Q: Methionine stands out at this site, recurring across the surface where a nanobody meets LolA, the outer membrane lipoprotein carrier protein from Rhodanobacteraceae.

The target is: MRWFYALAAAAALSLSCVAPVRADDAAARAELIGLWSKMMETKDLAYRADMTTTDKKGRSYETKMEVRWPNQFRIQSQGSDMIILPQGTWMNAGGNWMKMPMDMSKMIQQFTPEATKASMDGLTAVRSLGSAEVNGKDCLQFSYDFDAKVAGIRSSGTATIAVDRETGYPVRIETNGEAMGQKSKTVTNYEYDSSIRISAPN

The starting nanobody is: QVQLQESGGGLVQPGGSLRLSCAASGFPISFFHMRWYRQAPGEEREFVAFINRDGSTTNYADSVKGRFTISRDNGKNTLYLQMNSLKPEDTAVYFCVATFAIIVVSWGQGTQVTVSS

This is the structural model for those sequences.
Amino acid sequence: MRWFYALAAAAALSLSCVAPVRADDAAARAELIGLWSKMMETKDLAYRADMTTTDKKGRSYETKMEVRWPNQFRIQSQGSDMIILPQGTWMNAGGNWMKMPMDMSKMIQQFTPEATKASMDGLTAVRSLGSAEVNGKDCLQFSYDFDAKVAGIRSSGTATIAVDRETGYPVRIETNGEAMGQKSKTVTNYEYDSSIRISAPN
Amino acid sequence: QVQLQESGGGLVQPGGSLRLSCAASGFPISFFHMRWYRQAPGEEREFVAFINRDGSTTNYADSVKGRFTISRDNGKNTLYLQMNSLKPEDTAVYFCVATFAIIVVSWGQGTQVTVSS
Repeated sequence: MRWFYALAAAAALSLSCVAPVRADDAAARAELIGLWSKMMETKDLAYRADMTTTDKKGRSYETKMEVRWPNQFRIQSQGSDMIILPQGTWMNAGGNWMKMPMDMSKMIQQFTPEATKASMDGLTAVRSLGSAEVNGKDCLQFSYDFDAKVAGIRSSGTATIAVDRETGYPVRIETNGEAMGQKSKTVTNYEYDSSIRISAPN
Repeated sequence: QVQLQESGGGLVQPGGSLRLSCAASGFPISFFHMRWYRQAPGEEREFVAFINRDGSTTNYADSVKGRFTISRDNGKNTLYLQMNSLKPEDTAVYFCVATFAIIVVSWGQGTQVTVSS
């Protein structure tokens, strides 16, 4: 999963003829692409992502994700737990794991380097927000707009991202947008841990 | 085999009602948020309604508020859409979809609704 996509589906891009948006900063876009390229050199990328979603009524819920790139995923949301591995998908929502007869390989493919690169090329209104310390890391910050269609569902909004200057890894992404018919704000914090291993619950 | 199958579509007069069902097989819908989308010819898929896993939270597109009601029966593994006061603008193929967090797990095959005199 690429950091523009916080939790697997937050942002991808579509062509649109929309109302005027803030113009891109070409230098900022080049810098963001450079950081993405640096991250792509990582072989053992593994992380935890902690996403808090707040709806328009002010109610919040948390989604926790563990990823070991390219093919080990665990997602916990609102009392449910999903594990996605090359050998299958498992779900738990009542204390018992069930192996699901579903093919998640197409979902995983949208997180390939090729798909992620196409999504980065389509981000709009990219601007630098300068340097900051975020979660103890020396970061470069950017804002951008996204308008994306993932698995048949459109997602759009604005985002602010803090990227570790040294690694190119996202540290924090904040979004304000609409997905799946719901307007929300999200905050995602990332912790990188190369020891993460995700295994079948049997 | 994971499958969502819609039923209950058909031809109806303006002002009429239909009830759509979406039966799931191969997995329990209780694990998932459920949604209805619709697609008119030549258009993008449009959000219609949302219901969370236990049915405690629902949301609707503005164009259907007050006329449509989404519900679920997890014991029967079935999602419903009650459509009242139907208008020609409601003509579309209707799809159910199961989601986990922001992940689309499965789309239904669709059922045609036609509102015409």

How should I read the comparisons?

A: The structures and binding effects are all computed, and only experiments could confirm them. Each step is compared with the baseline, the best design so far, and only improvements carry forward. Numbering is sequential along each chain, without an antibody scheme.

Q: Should P28G with T99K be avoided?

A: Yes, predicted binding drops sharply. Glycine loses the proline's contact with target M98, while lysine trades a glancing contact with target M180 for one with M1. The binder also shifts position, and either substitution could be responsible.

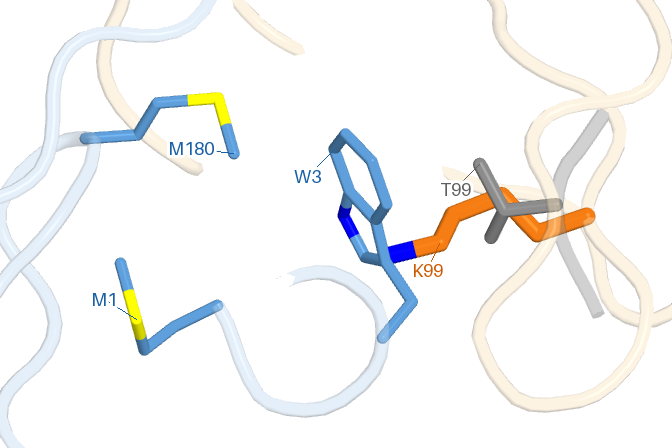
T99K near target M1, W3 and M180, with the old side chain gray, the new one orange and target residues blue. In every panel, a dashed line is a polar contact in that particular model; the text goes by what most predictions agree on, which may be fewer bonds.

Q: My colleague thinks F27V with R35Q weakens binding. Is that true?

A: No, predicted binding is comparable, so the baseline stays. Valine sits more firmly against target M100, and glutamine keeps the contact with target M180, suggesting that this contact needs no positive charge.

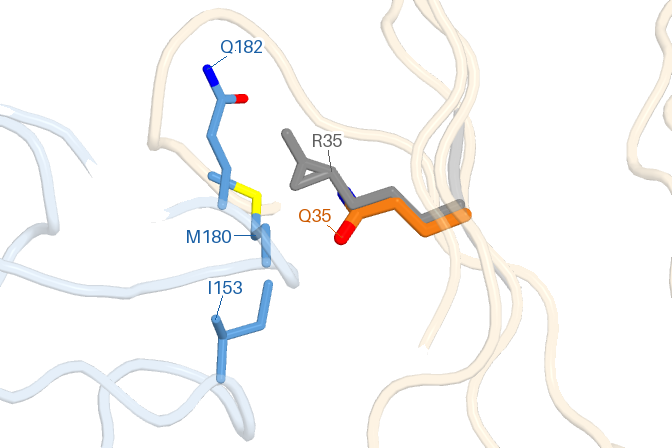
R35Q near target I153, M180 and Q182.

Q: Suppose R53Q and I103V are present. Is the binder poorer?

A: No, it is predicted to be better, and becomes the baseline. In CDR2, glutamine gives up hydrogen bonds to target Q78 and S80. In CDR3, the smaller valine only grazes target I75 and M107. Those losses don't explain the gain, though new contacts elsewhere may contribute: binder F27, F31 and I102 meet target P101, M100 and M51, respectively.

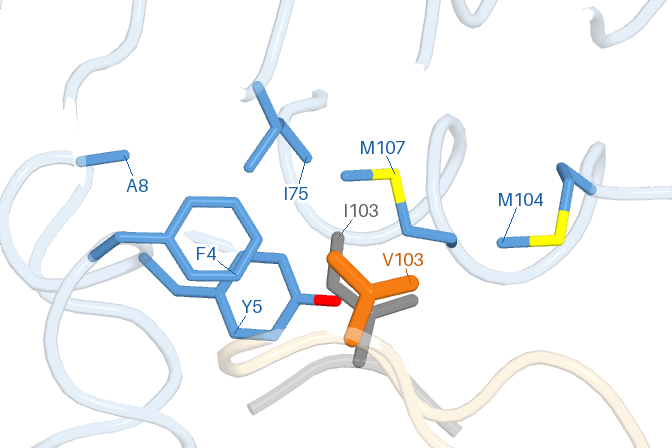
I103V near target Y5, I75, M104 and M107.

Q: Would swapping the baseline for the R35W and F100Y variant improve our hit?

A: No, it is a predicted setback. Tryptophan stays against target M180 but loses arginine's hydrogen bonds to M180 and Q182. Tyrosine keeps phenylalanine's contacts and adds hydrogen bonds around target S80, which may not repay the cost of taking a hydroxyl out of water.

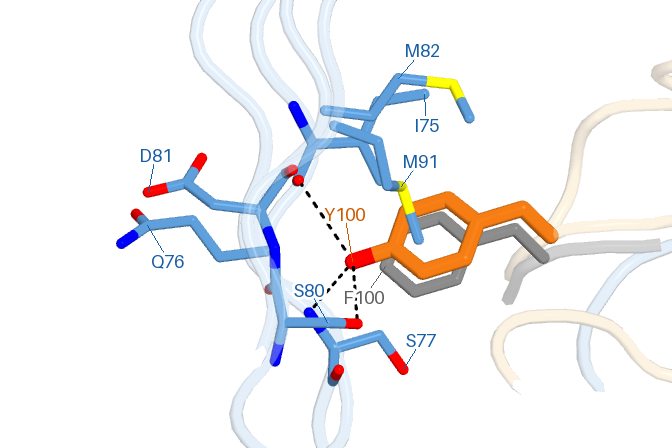
F100Y near target I75, S77, S80, D81, M82 and M91.

Q: Is I102F with V103L worth synthesizing for tighter binding?

A: Likely so: predicted binding improves, and both substitutions join the baseline. Binder I102 meets target F4 and M51, whereas phenylalanine reaches M51, M65, I108 and F111. Leucine replaces valine's light contacts with close ones to target I75, M104, I108 and F111. Together, the larger side chains seem to fill this hydrophobic patch better.

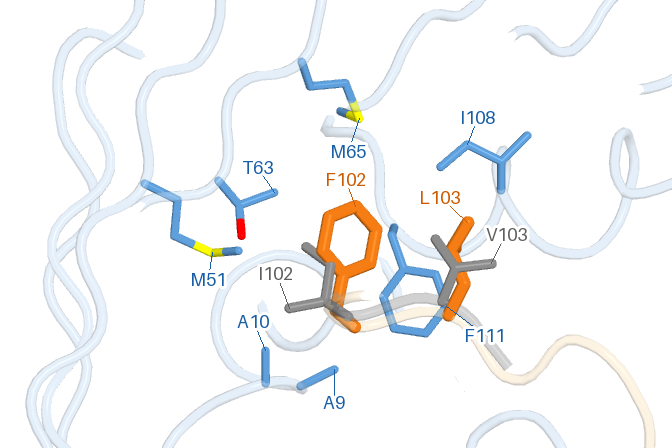
I102F and V103L near target M51, M65, I108 and F111.

Q: Should I steer clear of R35K with A101S?

A: Yes, modelled binding drops. Lysine loses arginine's contact with target M180. Serine forms a hydrogen bond to target T63, which alanine only brushes, but that apparently cannot compensate.

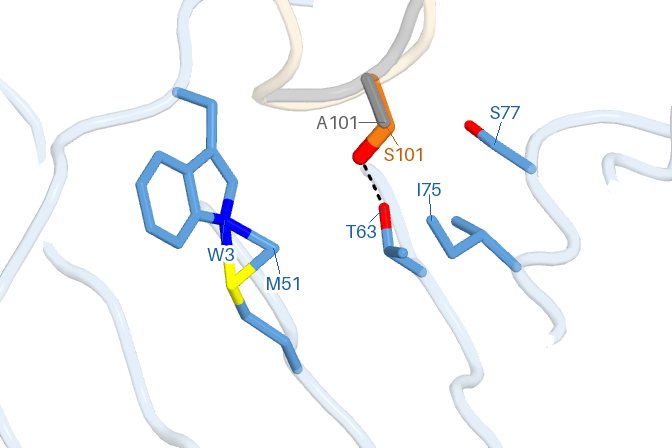
A101S near target T63, I75 and S77.

Q: Is my colleague right that F27D with F102M binds more poorly?

A: Yes, far more poorly in the prediction. Aspartate retains contact with target M100, P101 and M102, placing a charge against nonpolar groups. Methionine at binder position 102 keeps target M51 but loses M65, I108 and F111. Both changes plausibly hurt.

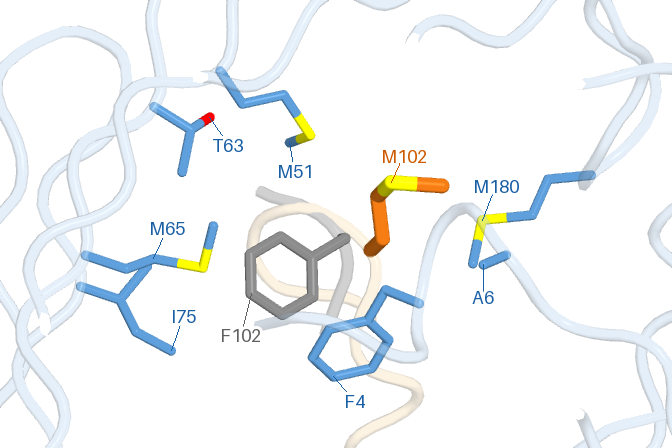
F102M near target F4, M51 and M65.

Q: With F31I and H33Y in place, would the binder be weaker?

A: No, it is expected to bind about as well, and the baseline stays. Isoleucine keeps target M91 and A93 but loses M98 and M100, while tyrosine lies closer against target Q78 than histidine does. These CDR1 changes may offset each other.

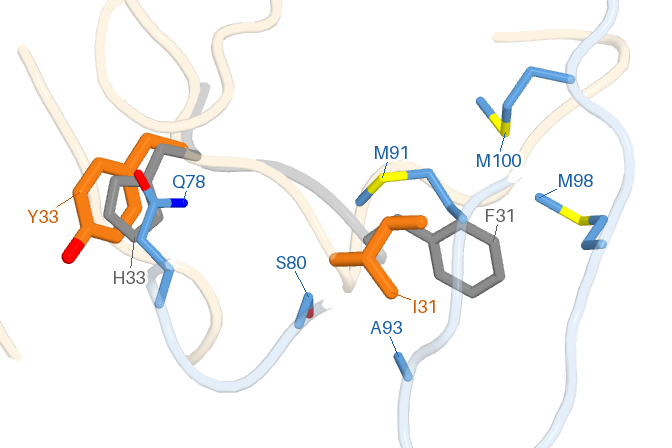
F31I and H33Y near target Q78, M91 and A93.

Q: Would moving to F31Y with T99S be an improvement?

A: No, computed binding weakens. Tyrosine keeps the ring's contacts and adds a hydrogen bond to the backbone of target N96, but serine loses threonine's contact with target M180. The binder shifts and its F102 leaves target M51, so the cost may extend beyond the substituted positions.

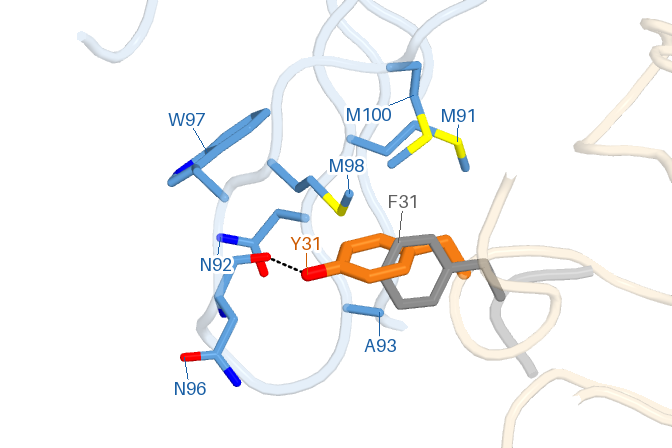
F31Y near target M91, N96, M98 and M100.

Q: Is F32P with L103A worth making if I want higher affinity?

A: No, it is predicted to bind far worse. Proline loses target M100 and scarcely reaches M91. Alanine meets target M107 but gives up leucine's contacts with I75, M104, I108 and F111. Lost hydrophobic bulk, and perhaps proline's backbone constraint, could explain why the binder also shifts.

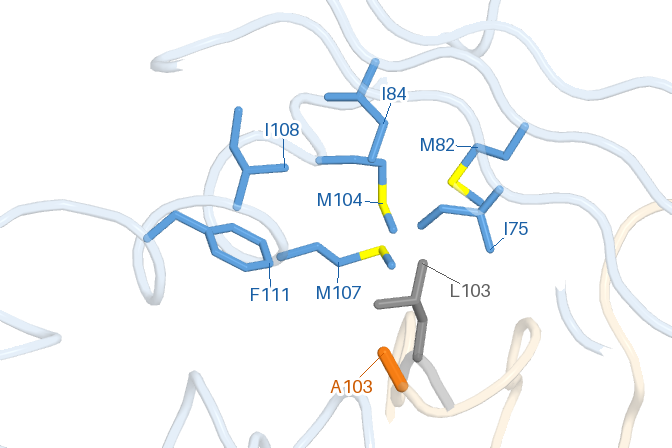
L103A near target I75, M104, M107, I108 and F111.

Q: Is R35Y with L103D a pair to avoid?

A: Yes, predicted binding falls steeply. Tyrosine preserves contact with target M180. Aspartate forms a salt bridge with target R2 and meets M107, but abandons leucine's hydrophobic partners, while binder F102 loses target M51 and M65. Charge seems poorly suited to this patch.

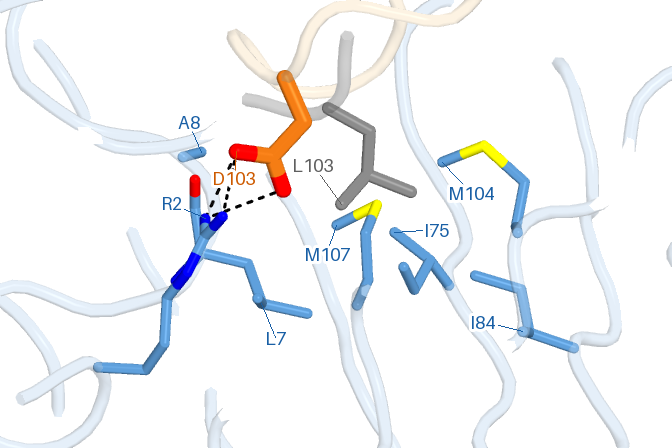
L103D near target R2, I75, M104 and M107.

Q: My colleague expects F27Y with F31D to bind less well. Do you agree?

A: Yes, the predicted loss is large. Tyrosine moves from target M100, P101 and M102 to M98. Aspartate retains only target M91 from the broad surface that binder F31 covers, probably a poor exchange on such a nonpolar face.

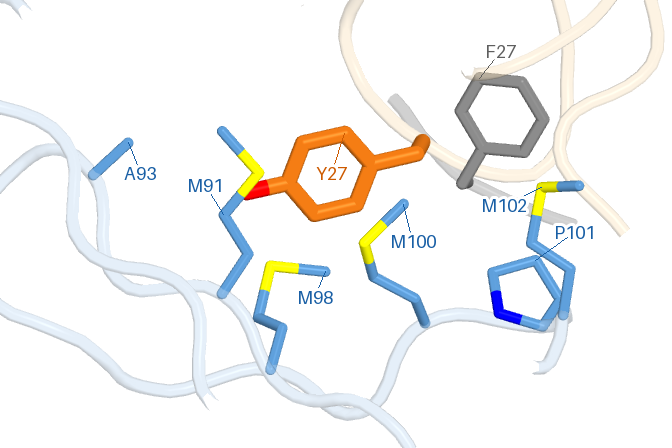
F27Y near target M98, M100, P101 and M102.

Q: Suppose the binder carries G26K and F31L. Does it get worse?

A: No, modelled binding is about the same, leaving the baseline unchanged. Lysine rests against target P101, which glycine only skims. Leucine loses target A93 and M98 but holds M91 and M100, suggesting that binder position 31 can manage without an aromatic ring.

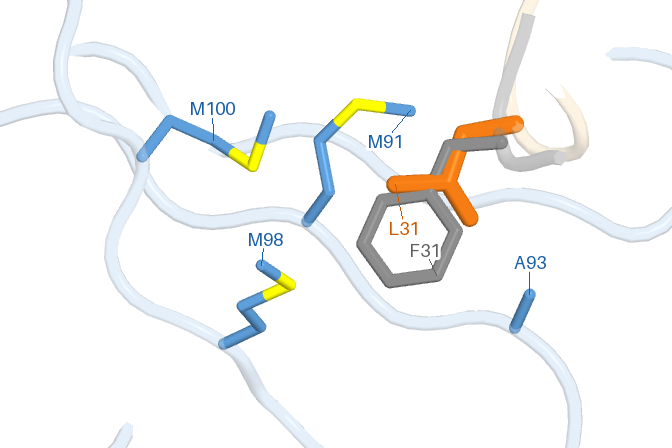
F31L near target M91, A93, M98 and M100.

Q: Would replacing the baseline with the F102I and L103F variant help?

A: No, it is a large predicted setback. Isoleucine leaves the ring's partners for target W3, and the new phenylalanine meets target I75 and M107. Neither holds target I108 or F111, so side-chain shape and placement appear to matter as well as hydrophobicity.

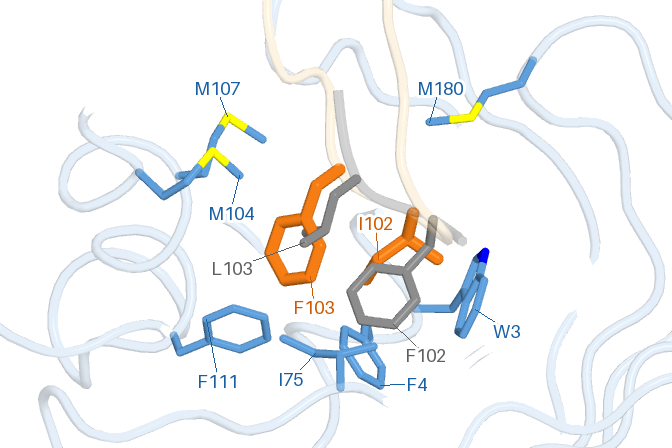
F102I and L103F near target W3, I75, M107 and F111.

Q: For tighter binding, does R35K with L103Y merit synthesis?

A: No, binding is expected to be much weaker. Lysine loses target M180, and tyrosine keeps target M104 but trades I75, I108 and F111 for K106 and M107. The binder shifts, perhaps because the ring fits leucine's space poorly.

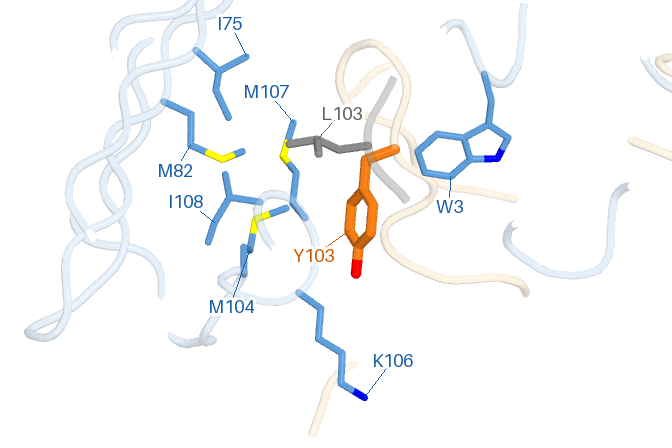
L103Y near target I75, M104, K106 and M107.

Q: Should R35M with V104D be avoided?

A: Yes, computed binding drops. Methionine meets target I153 in place of M180. Aspartate keeps valine's contacts with target M107 and A151 but loses I153, and its charge probably suits these nonpolar neighbours poorly.

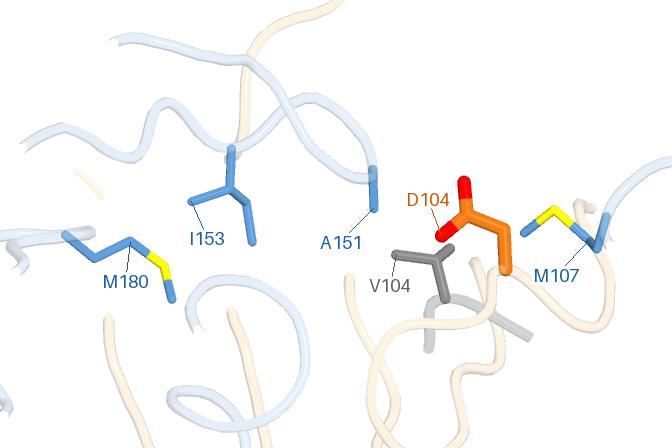
V104D near target M107, A151, I153 and M180.

Q: Which design is best overall?

A: The one carrying R53Q, I102F and I103L relative to the start, with the leucine reached by way of valine. It is predicted to bind far better than the starting nanobody, and its interface is modelled with confidence.

Its sequence is: QVQLQESGGGLVQPGGSLRLSCAASGFPISFFHMRWYRQAPGEEREFVAFINQDGSTTNYADSVKGRFTISRDNGKNTLYLQMNSLKPEDTAVYFCVATFAFLVVSWGQGTQVTVSS

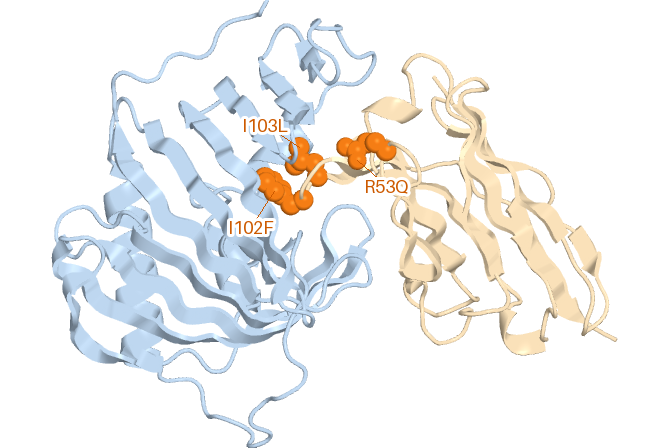
The final complex, with the target pale blue, the binder pale orange and side chains that differ from the start as orange spheres.

Q: What does this target want from a binder?

A: The predictions favor a well-fitted hydrophobic CDR3. Binder F102 and L103 share target I108 and F111, binder F100 covers target I75, M82 and M91, and binder V104 meets target A151 and I153. In CDR1, they favor nonpolar side chains at 27, 31 and 32 against the target's methionines, with some latitude in shape at 27 and 31. Binder R35 and T99 sit against target M180, while framework W107 hydrogen-bonds to the target's A151 backbone and framework E44 pairs with target K149 and R154.

The predictions disfavor aspartate on these nonpolar surfaces, losing the ring at binder position 102, and alanine or aromatics at 103. Extra hydrogen bonds alone promise no gain. Because the substitutions come in pairs, each single-position preference remains an inference.